Researcher: A glutamate on one of the target's helices, ringed by three binder serines, marks this site. The target is a 4-oxalocrotonate tautomerase domain-containing protein from a Candidatus Kaiserbacteria bacterium, and the binder is a nanobody, numbered sequentially along its chain.

Target: MPTVLLQYQDRKDVGMRALLNTLAENLPRIIAEQMNIPGHELHDGGVSEKEIIYDAQPYSQYARNTNGLQITVRAHRFEERLARINEMTDAIKEGVVESLRGIEQPFKIAVEVDLVDMGYTTT

Starting nanobody: QVQLQESGGGLVQPGGSLRLSCAASGFTFSRVFMRWYRQAPGEEREFVAFITSSGSITNYADSVKGRFTISRDNGKNTLYLQMNSLKPEDTAVYFCVASLGPDKYSWGQGTQVTVSS

Predicted complex (target, then binder):
Amino acid sequence: MPTVLLQYQDRKDVGMRALLNTLAENLPRIIAEQMNIPGHELHDGGVSEKEIIYDAQPYSQYARNTNGLQITVRAHRFEERLARINEMTDAIKEGVVESLRGIEQPFKIAVEVDLVDMGYTTT
Amino acid sequence: QVQLQESGGGLVQPGGSLRLSCAASGFTFSRVFMRWYRQAPGEEREFVAFITSSGSITNYADSVKGRFTISRDNGKNTLYLQMNSLKPEDTAVYFCVASLGPDKYSWGQGTQVTVSS
Repeated sequence: MPTVLLQYQDRKDVGMRALLNTLAENLPRIIAEQMNIPGHELHDGGVSEKEIIYDAQPYSQYARNTNGLQITVRAHRFEERLARINEMTDAIKEGVVESLRGIEQPFKIAVEVDLVDMGYTTT
Repeated sequence: QVQLQESGGGLVQPGGSLRLSCAASGFTFSRVFMRWYRQAPGEEREFVAFITSSGSITNYADSVKGRFTISRDNGKNTLYLQMNSLKPEDTAVYFCVASLGPDKYSWGQGTQVTVSS
């Protein structure tokens, strides 16, 4: 199950509510499209947007040297994902850029995709 | 080898319609975000429309919103642009563009659209 964290510089001169609402709607869709491995079952390489855990947090008062928008995606490693990691990371960034078309904002946008071996369980 | 071939351009009267097609090969079309750009004589290339790999998200330049519709058929590896209510200022060469990775864009040869009375 992919997890997504948006960290952002909270700026008074930017329509932050519109920006954050747009990304909360669009990022899970974009990431699910890119992470899904055709023919795999959900939770085993198959991904729908409803399986994306997404949150957005402003940087703290102690943050230093931050990008304006930082998107971090953490997901299970599959060879199919690893083979496309640069294409996938770029597509996510392009999806963010296109999602924010029409919102004036000065942000440097960074995307990081971490493919990891992990355990996962819930109640 | 990546290939993008636009078709459907031509001469049309103001208020008319055209549908552009872009046939794609040499990459996994269903995974790739696609765009239309256009270039009028003496102008820089201008964004027209964007579509995600599944078609779930689309976006348009303000100048074409409500008149143009981007779509795709992943079963036919084809991108479309439906252009309605055409204006003389829509006259341009229209390009199909594939984003294949960081700094890795592939452009078609373009198809001429001329809107003239």

Modeller: That glutamate is the target's E33. The structures here are computed, so every effect on binding is a prediction, with no measurement behind it. Each candidate is built on the current lead, initially the starting nanobody, and compared with it.

Researcher: The binder's R31, in CDR1, hydrogen bonds with target Q34 and the N36 backbone, and rests against the like-charged R84. Does R31D outperform the current lead?

Modeller: No, it is predicted to underperform, and has no reliable pose. Removing the repulsion with R84 looks attractive, but the long arginine's contacts may be worth more.

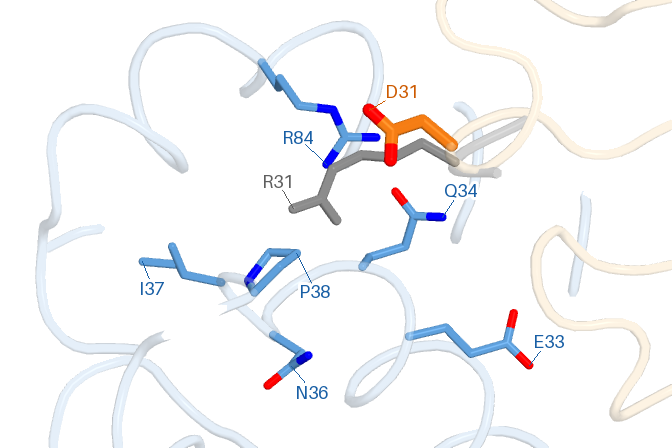
R31D near target Q34, N36 and R84, with the old side chain gray, the new one orange and target residues blue. In every panel, a dashed line is a polar contact in that particular model; the text follows the consensus of the predictions, so the two can differ.

Researcher: Binder F50, in CDR2, lies against target E98, while Y105 in CDR3 hydrogen bonds to target E94. Is F50Y with Y105R affinity-enhancing, affinity-reducing or neutral?

Modeller: Strongly affinity-reducing, by prediction. The complex no longer models convincingly, and neither substitution can be blamed individually.

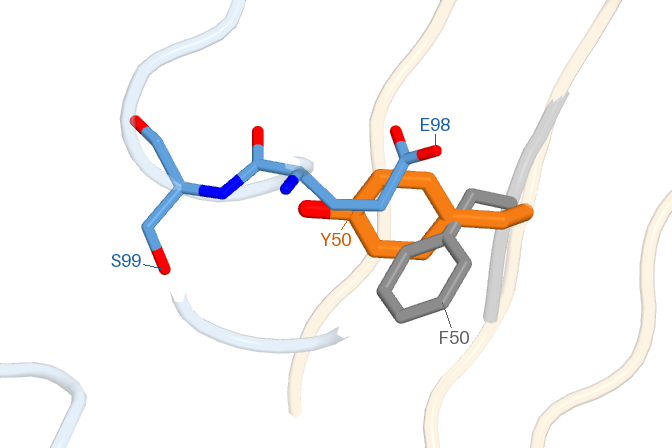
F50Y near target E98 and S99, with the variant laid onto the earlier pose.

Researcher: The binder's R35, in CDR1, forms salt bridges with target E94 and E98. Should I expect R35E to boost binding?

Modeller: No, expect a steep decline, with no dependable pose. A carboxylate facing two glutamates probably turns attraction into repulsion.

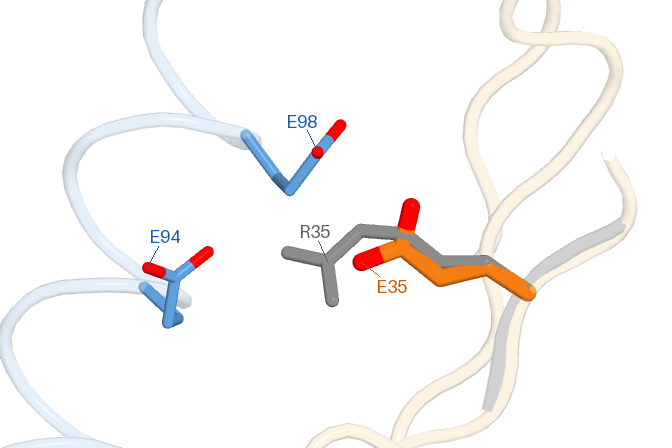
R35E beside target E94 and E98.

Researcher: In CDR2, binder T52 only grazes target E33. Does T52H make a weaker binder?

Modeller: Yes, it is predicted to be much weaker, and its placement becomes uncertain. The imidazole ring may be too bulky so near the serines around E33.

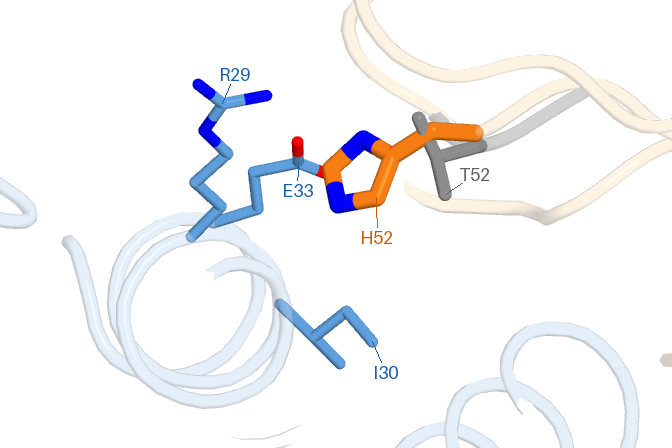
T52H near target R29, I30 and E33, superposed on the earlier pose.

Researcher: Binder I57, also in CDR2, nestles against target N26, R29 and I30. Is binding diminished with I57Q?

Modeller: Yes, predicted binding is greatly diminished, and no trustworthy pose emerges. A polar amide is probably a poor cover for I30 and the aliphatic stem of R29.

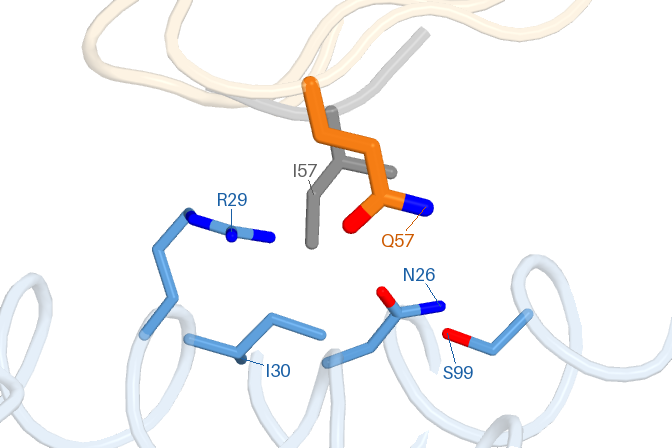
I57Q among target N26, R29 and I30.

Researcher: How does F50T, replacing only the binder's ring against target E98, alter the interaction?

Modeller: The modelled interaction is sharply reduced, without a settled pose. Threonine likely offers too little surface to replace the ring along the glutamate's carbon chain.

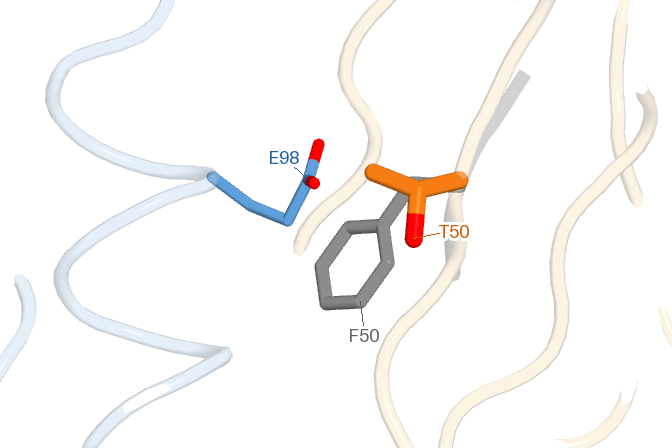
F50T beside target E98.

Researcher: S53 is one of the CDR2 serines hydrogen bonding to target E33. Does S53L beat the current lead?

Modeller: No, it is predicted to fall far short and cannot be placed reliably. Leucine has no hydroxyl to offer the carboxylate, and may crowd the loop as well.

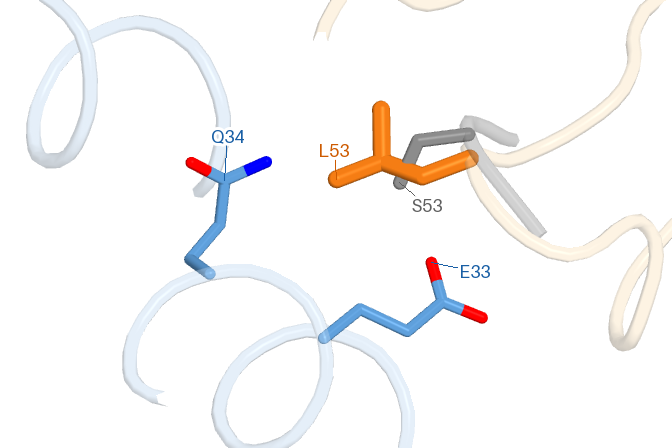
S53L beside target E33 and Q34.

Researcher: Binder S56 also hydrogen bonds to target E33. How would you categorise S56D?

Modeller: About affinity-neutral in the prediction, so serine stays. The aspartate gives up that bond and merely brushes target R29. Perhaps the other two serines hold E33 well enough.

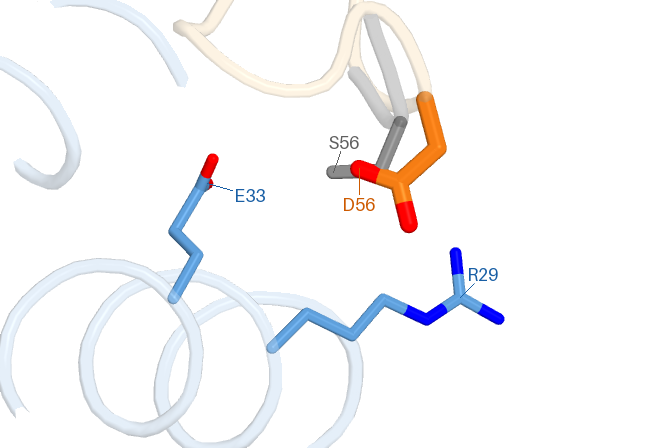
S56D near target R29 and E33.

Researcher: In CDR3, binder P102 sits against target N86 and D90. Is a boost likely from P102G?

Modeller: No, expect essentially no change, and proline is kept. Glycine's backbone hydrogen bonds to D90, and binder F33 and S99 gain contacts with target E94. Meanwhile binder R31, N59 and Y105 each lose a contact, so gains and losses may cancel.

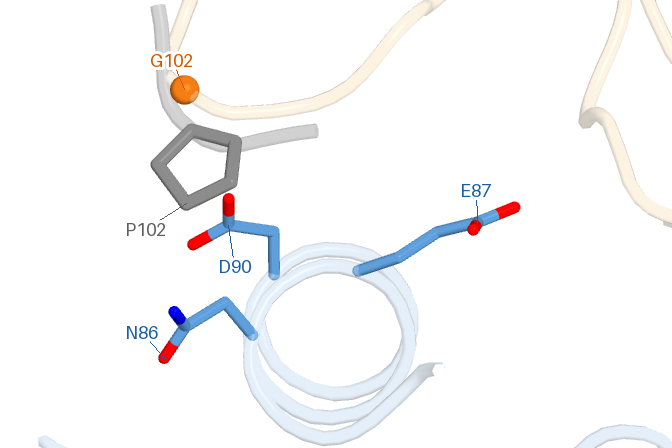
P102G near target N86, E87 and D90.

Researcher: R31A removes the binder arginine lying by target Q34, N36 and R84, and F50L replaces the ring on target E98. Does the pair weaken binding?

Modeller: Yes, severely, according to the prediction, and the pose is uncertain. Both side chains shrink, but their separate costs are unknown.

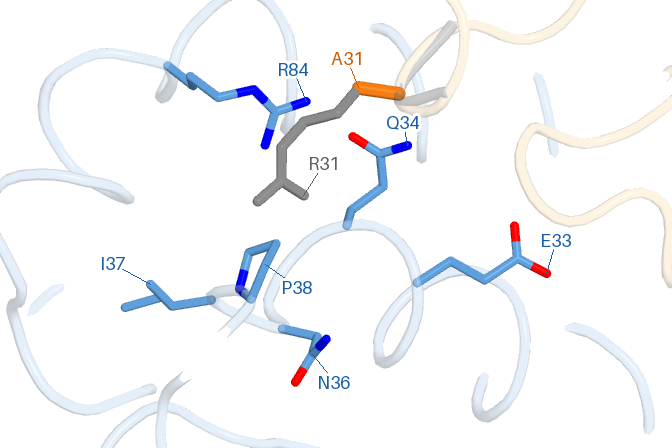
R31A near target Q34, N36 and R84, with the variant overlaid on the earlier pose.

Researcher: R35K changes the binder residue bridging target E94 and E98. Is binding diminished?

Modeller: No, it is predicted to be enhanced, and this candidate becomes the current lead. Lysine keeps both salt bridges and the packing against E98, though it lies near the target's positive R101. Binder F33 and S99 now also press against E94. Given the R35E result, positive charge seems to be the requirement, and the slimmer lysine may let its neighbours settle closer.

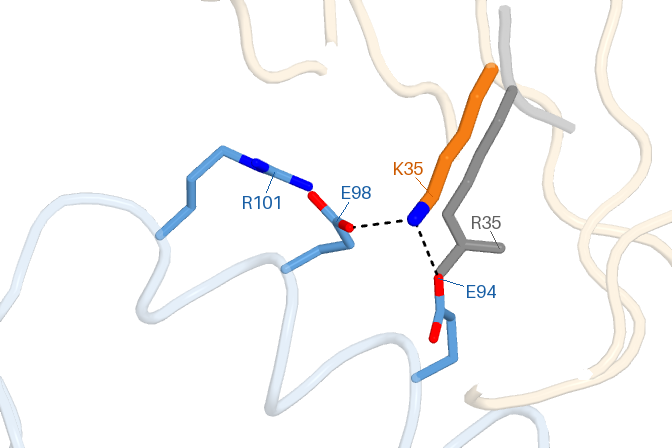
R35K with target E94, E98 and R101.

Researcher: What does I57V do to the interaction, given the binder isoleucine's contacts with target N26, R29 and I30?

Modeller: The predicted interaction is enhanced, so the current lead now carries R35K and I57V. Valine touches the same three residues, and binder S56 now leans on R29, while a few contacts elsewhere disappear, including binder R31's bond to target N36. That does not clearly explain the gain. Unlike glutamine, valine stays nonpolar, and it may simply fit more comfortably.

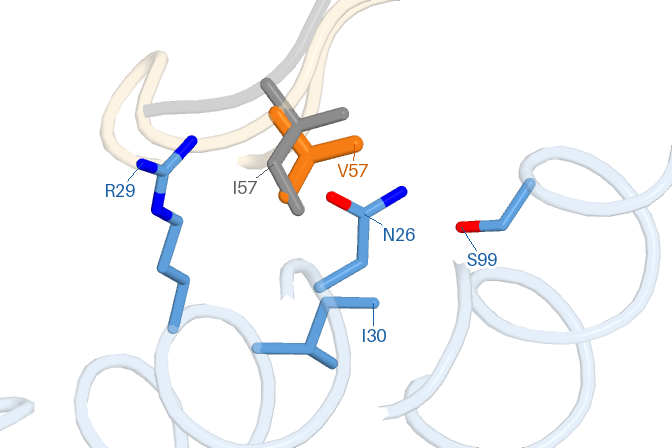
I57V against target N26, R29 and I30.

Researcher: In the current lead's CDR3, S99 hydrogen bonds to target E94, and Y105 now only skims target E94 and E98. Does S99Y with Y105Q do better?

Modeller: Yes, it is predicted to outperform, and both substitutions are carried forward. Binder Y99 hydrogen bonds to target D90 and K93 and lies across D90 and E94. Q105 makes no lasting contact, and binder S54 loses a backbone bond to target E33. Tyrosine suits a charged helix face, with a ring for the side-chain stems and a hydroxyl for their tips, but the gain can only be assigned to the pair.

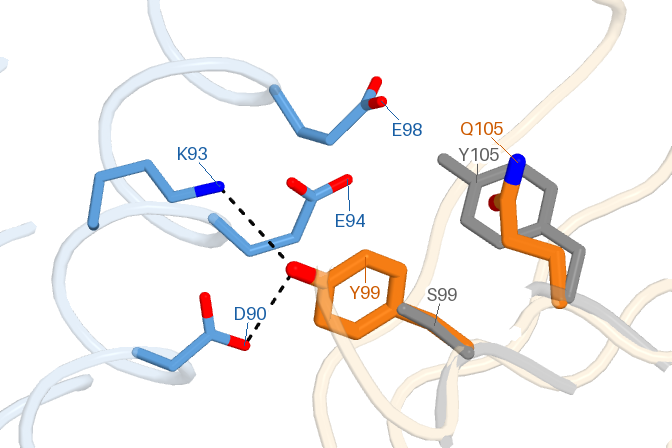
S99Y and Y105Q near target D90, K93, E94 and E98.

Researcher: The binder's F50 still rests on target E98. Does F50V enhance affinity, reduce it or leave it alone?

Modeller: It greatly reduces predicted affinity. Valine still touches E98, and binder F33 reaches target G95, but binder S53 trades its hydrogen bond to target E33 for one to Q34. Keeping a nonpolar contact is apparently not enough, and the ring's size may help seat CDR2.

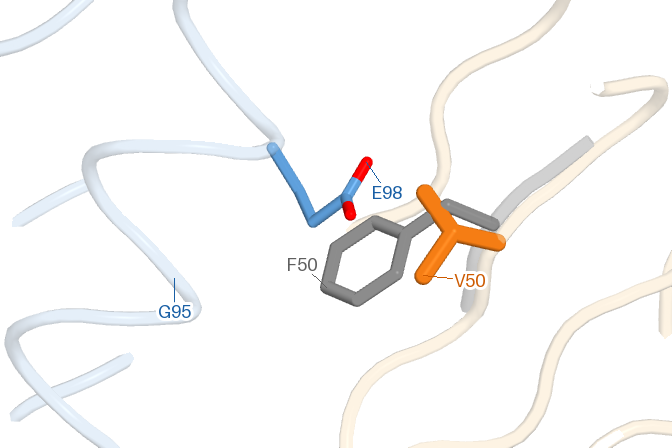
F50V near target G95 and E98.

Researcher: Binder F33, in CDR1, covers target A91 and E94, with F50 against target E98. Should I expect a boost from F33L with F50I?

Modeller: No, expect a large drop, with no credible pose. Two flat rings become branched chains that may fit the helix less well, though their effects cannot be separated.

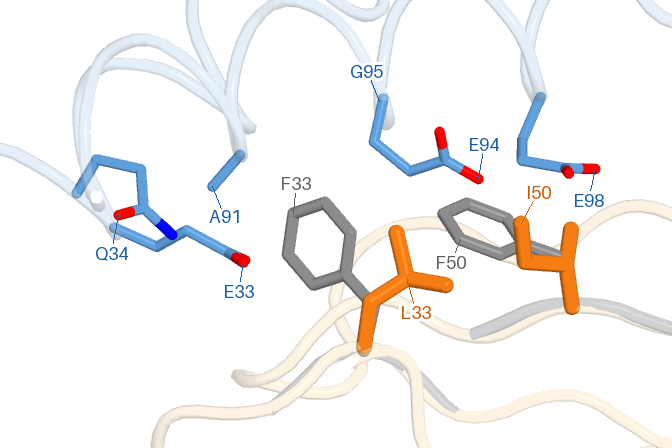
F33L and F50I near target A91, E94 and E98, laid onto the earlier pose.

Researcher: F33G alone removes the binder's side chain over target A91 and E94. Is that a weaker binder?

Modeller: Yes, far weaker in the prediction, and it docks unreliably. Glycine probably leaves a gap where the ring covered the small alanine, and may loosen CDR1.

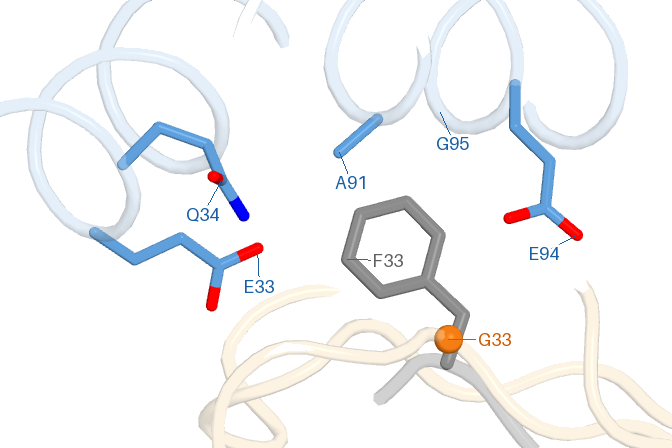
F33G near target A91, E94 and G95.

Researcher: In the current lead, binder T52 hydrogen bonds to target E33. Is binding diminished with T52K?

Modeller: Yes, heavily, as modelled, and the pose is unresolved. Lysine could in principle pair with E33, but together with the histidine result, this suggests there is room only for a small side chain.

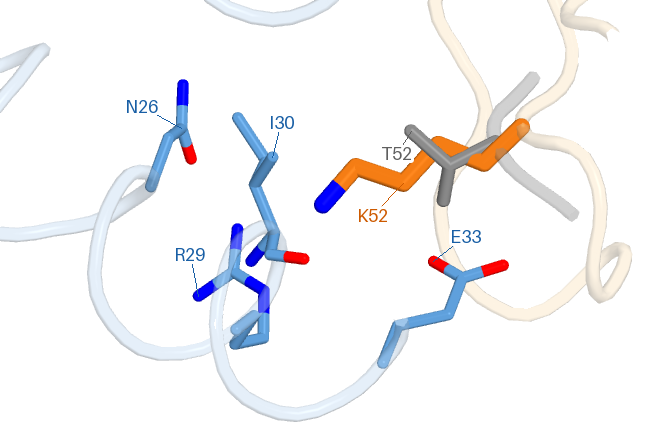
T52K near target R29, I30 and E33.

Researcher: Binder P102 now rests on target D90. How does P102M alter the interaction?

Modeller: The predicted interaction is about unaltered, so proline remains. Methionine touches target N86 and D90, and its backbone hydrogen bonds to D90. Binder S54 regains its backbone bond to target E33, while binder D103 forms a salt bridge with target K93 but approaches the like-charged D90. Since glycine also makes little difference, this position appears tolerant.

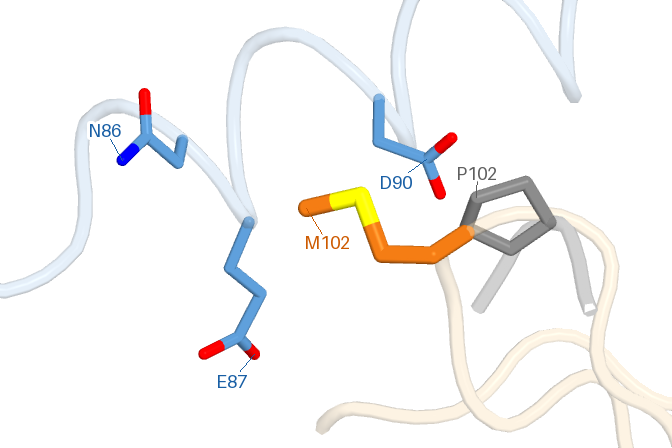
P102M near target N86, E87 and D90.

Researcher: F50N puts an amide where the binder's ring meets target E98. Does it outperform the current lead?

Modeller: No, it is predicted to do far worse, with no convincing pose. Like threonine and valine, asparagine is probably too small to fill the ring's place.

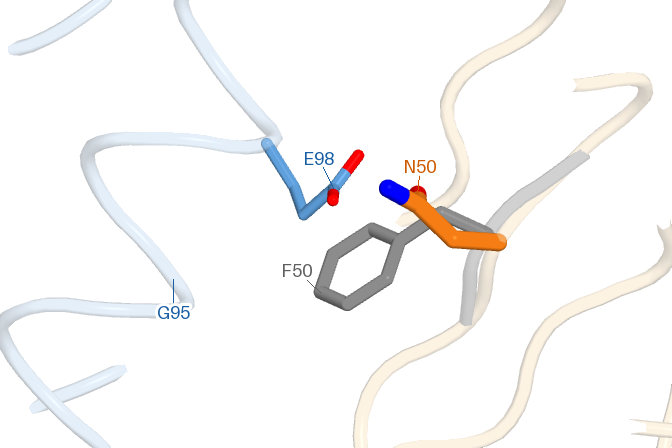
F50N near target G95 and E98, superposed on the earlier pose.

Researcher: Which design comes out best overall?

Modeller: The one carrying R35K, I57V, S99Y and Y105Q. Its interface is confidently modelled, and it is predicted to bind far better than the starting nanobody.

Final nanobody: QVQLQESGGGLVQPGGSLRLSCAASGFTFSRVFMKWYRQAPGEEREFVAFITSSGSVTNYADSVKGRFTISRDNGKNTLYLQMNSLKPEDTAVYFCVAYLGPDKQSWGQGTQVTVSS

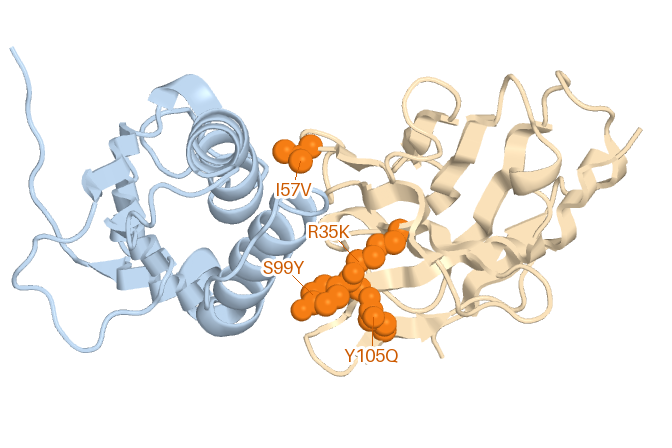
The final complex, with the target pale blue, the binder pale orange and the side chains that differ from the start as orange spheres.

Researcher: So what does this target want from a binder?

Modeller: Along the acidic helix bearing target D90, E94 and E98, the predictions favor a positive charge flanked by rings. Binder position 35 bridges E94 and E98, with lysine preferred to arginine. Phenylalanine at binder positions 33 and 50 covers target A91, E94 and E98. Tyrosine at binder 99 reaches target D90 and K93, though its benefit is seen only alongside Y105Q.

On the other helix, they favor small hydroxyl side chains around target E33, especially binder T52 and S53, with S54 and S56 completing the cluster. Binder position 57 needs a compact nonpolar residue against target N26, R29 and I30, and valine does best of those tried. Binder positions 56 and 102 tolerate the changes made there without a predicted gain.

The predictions argue against an acid at binder 31 or 35, bulk at 52 or 53, a polar amide at 57, and giving up either phenylalanine.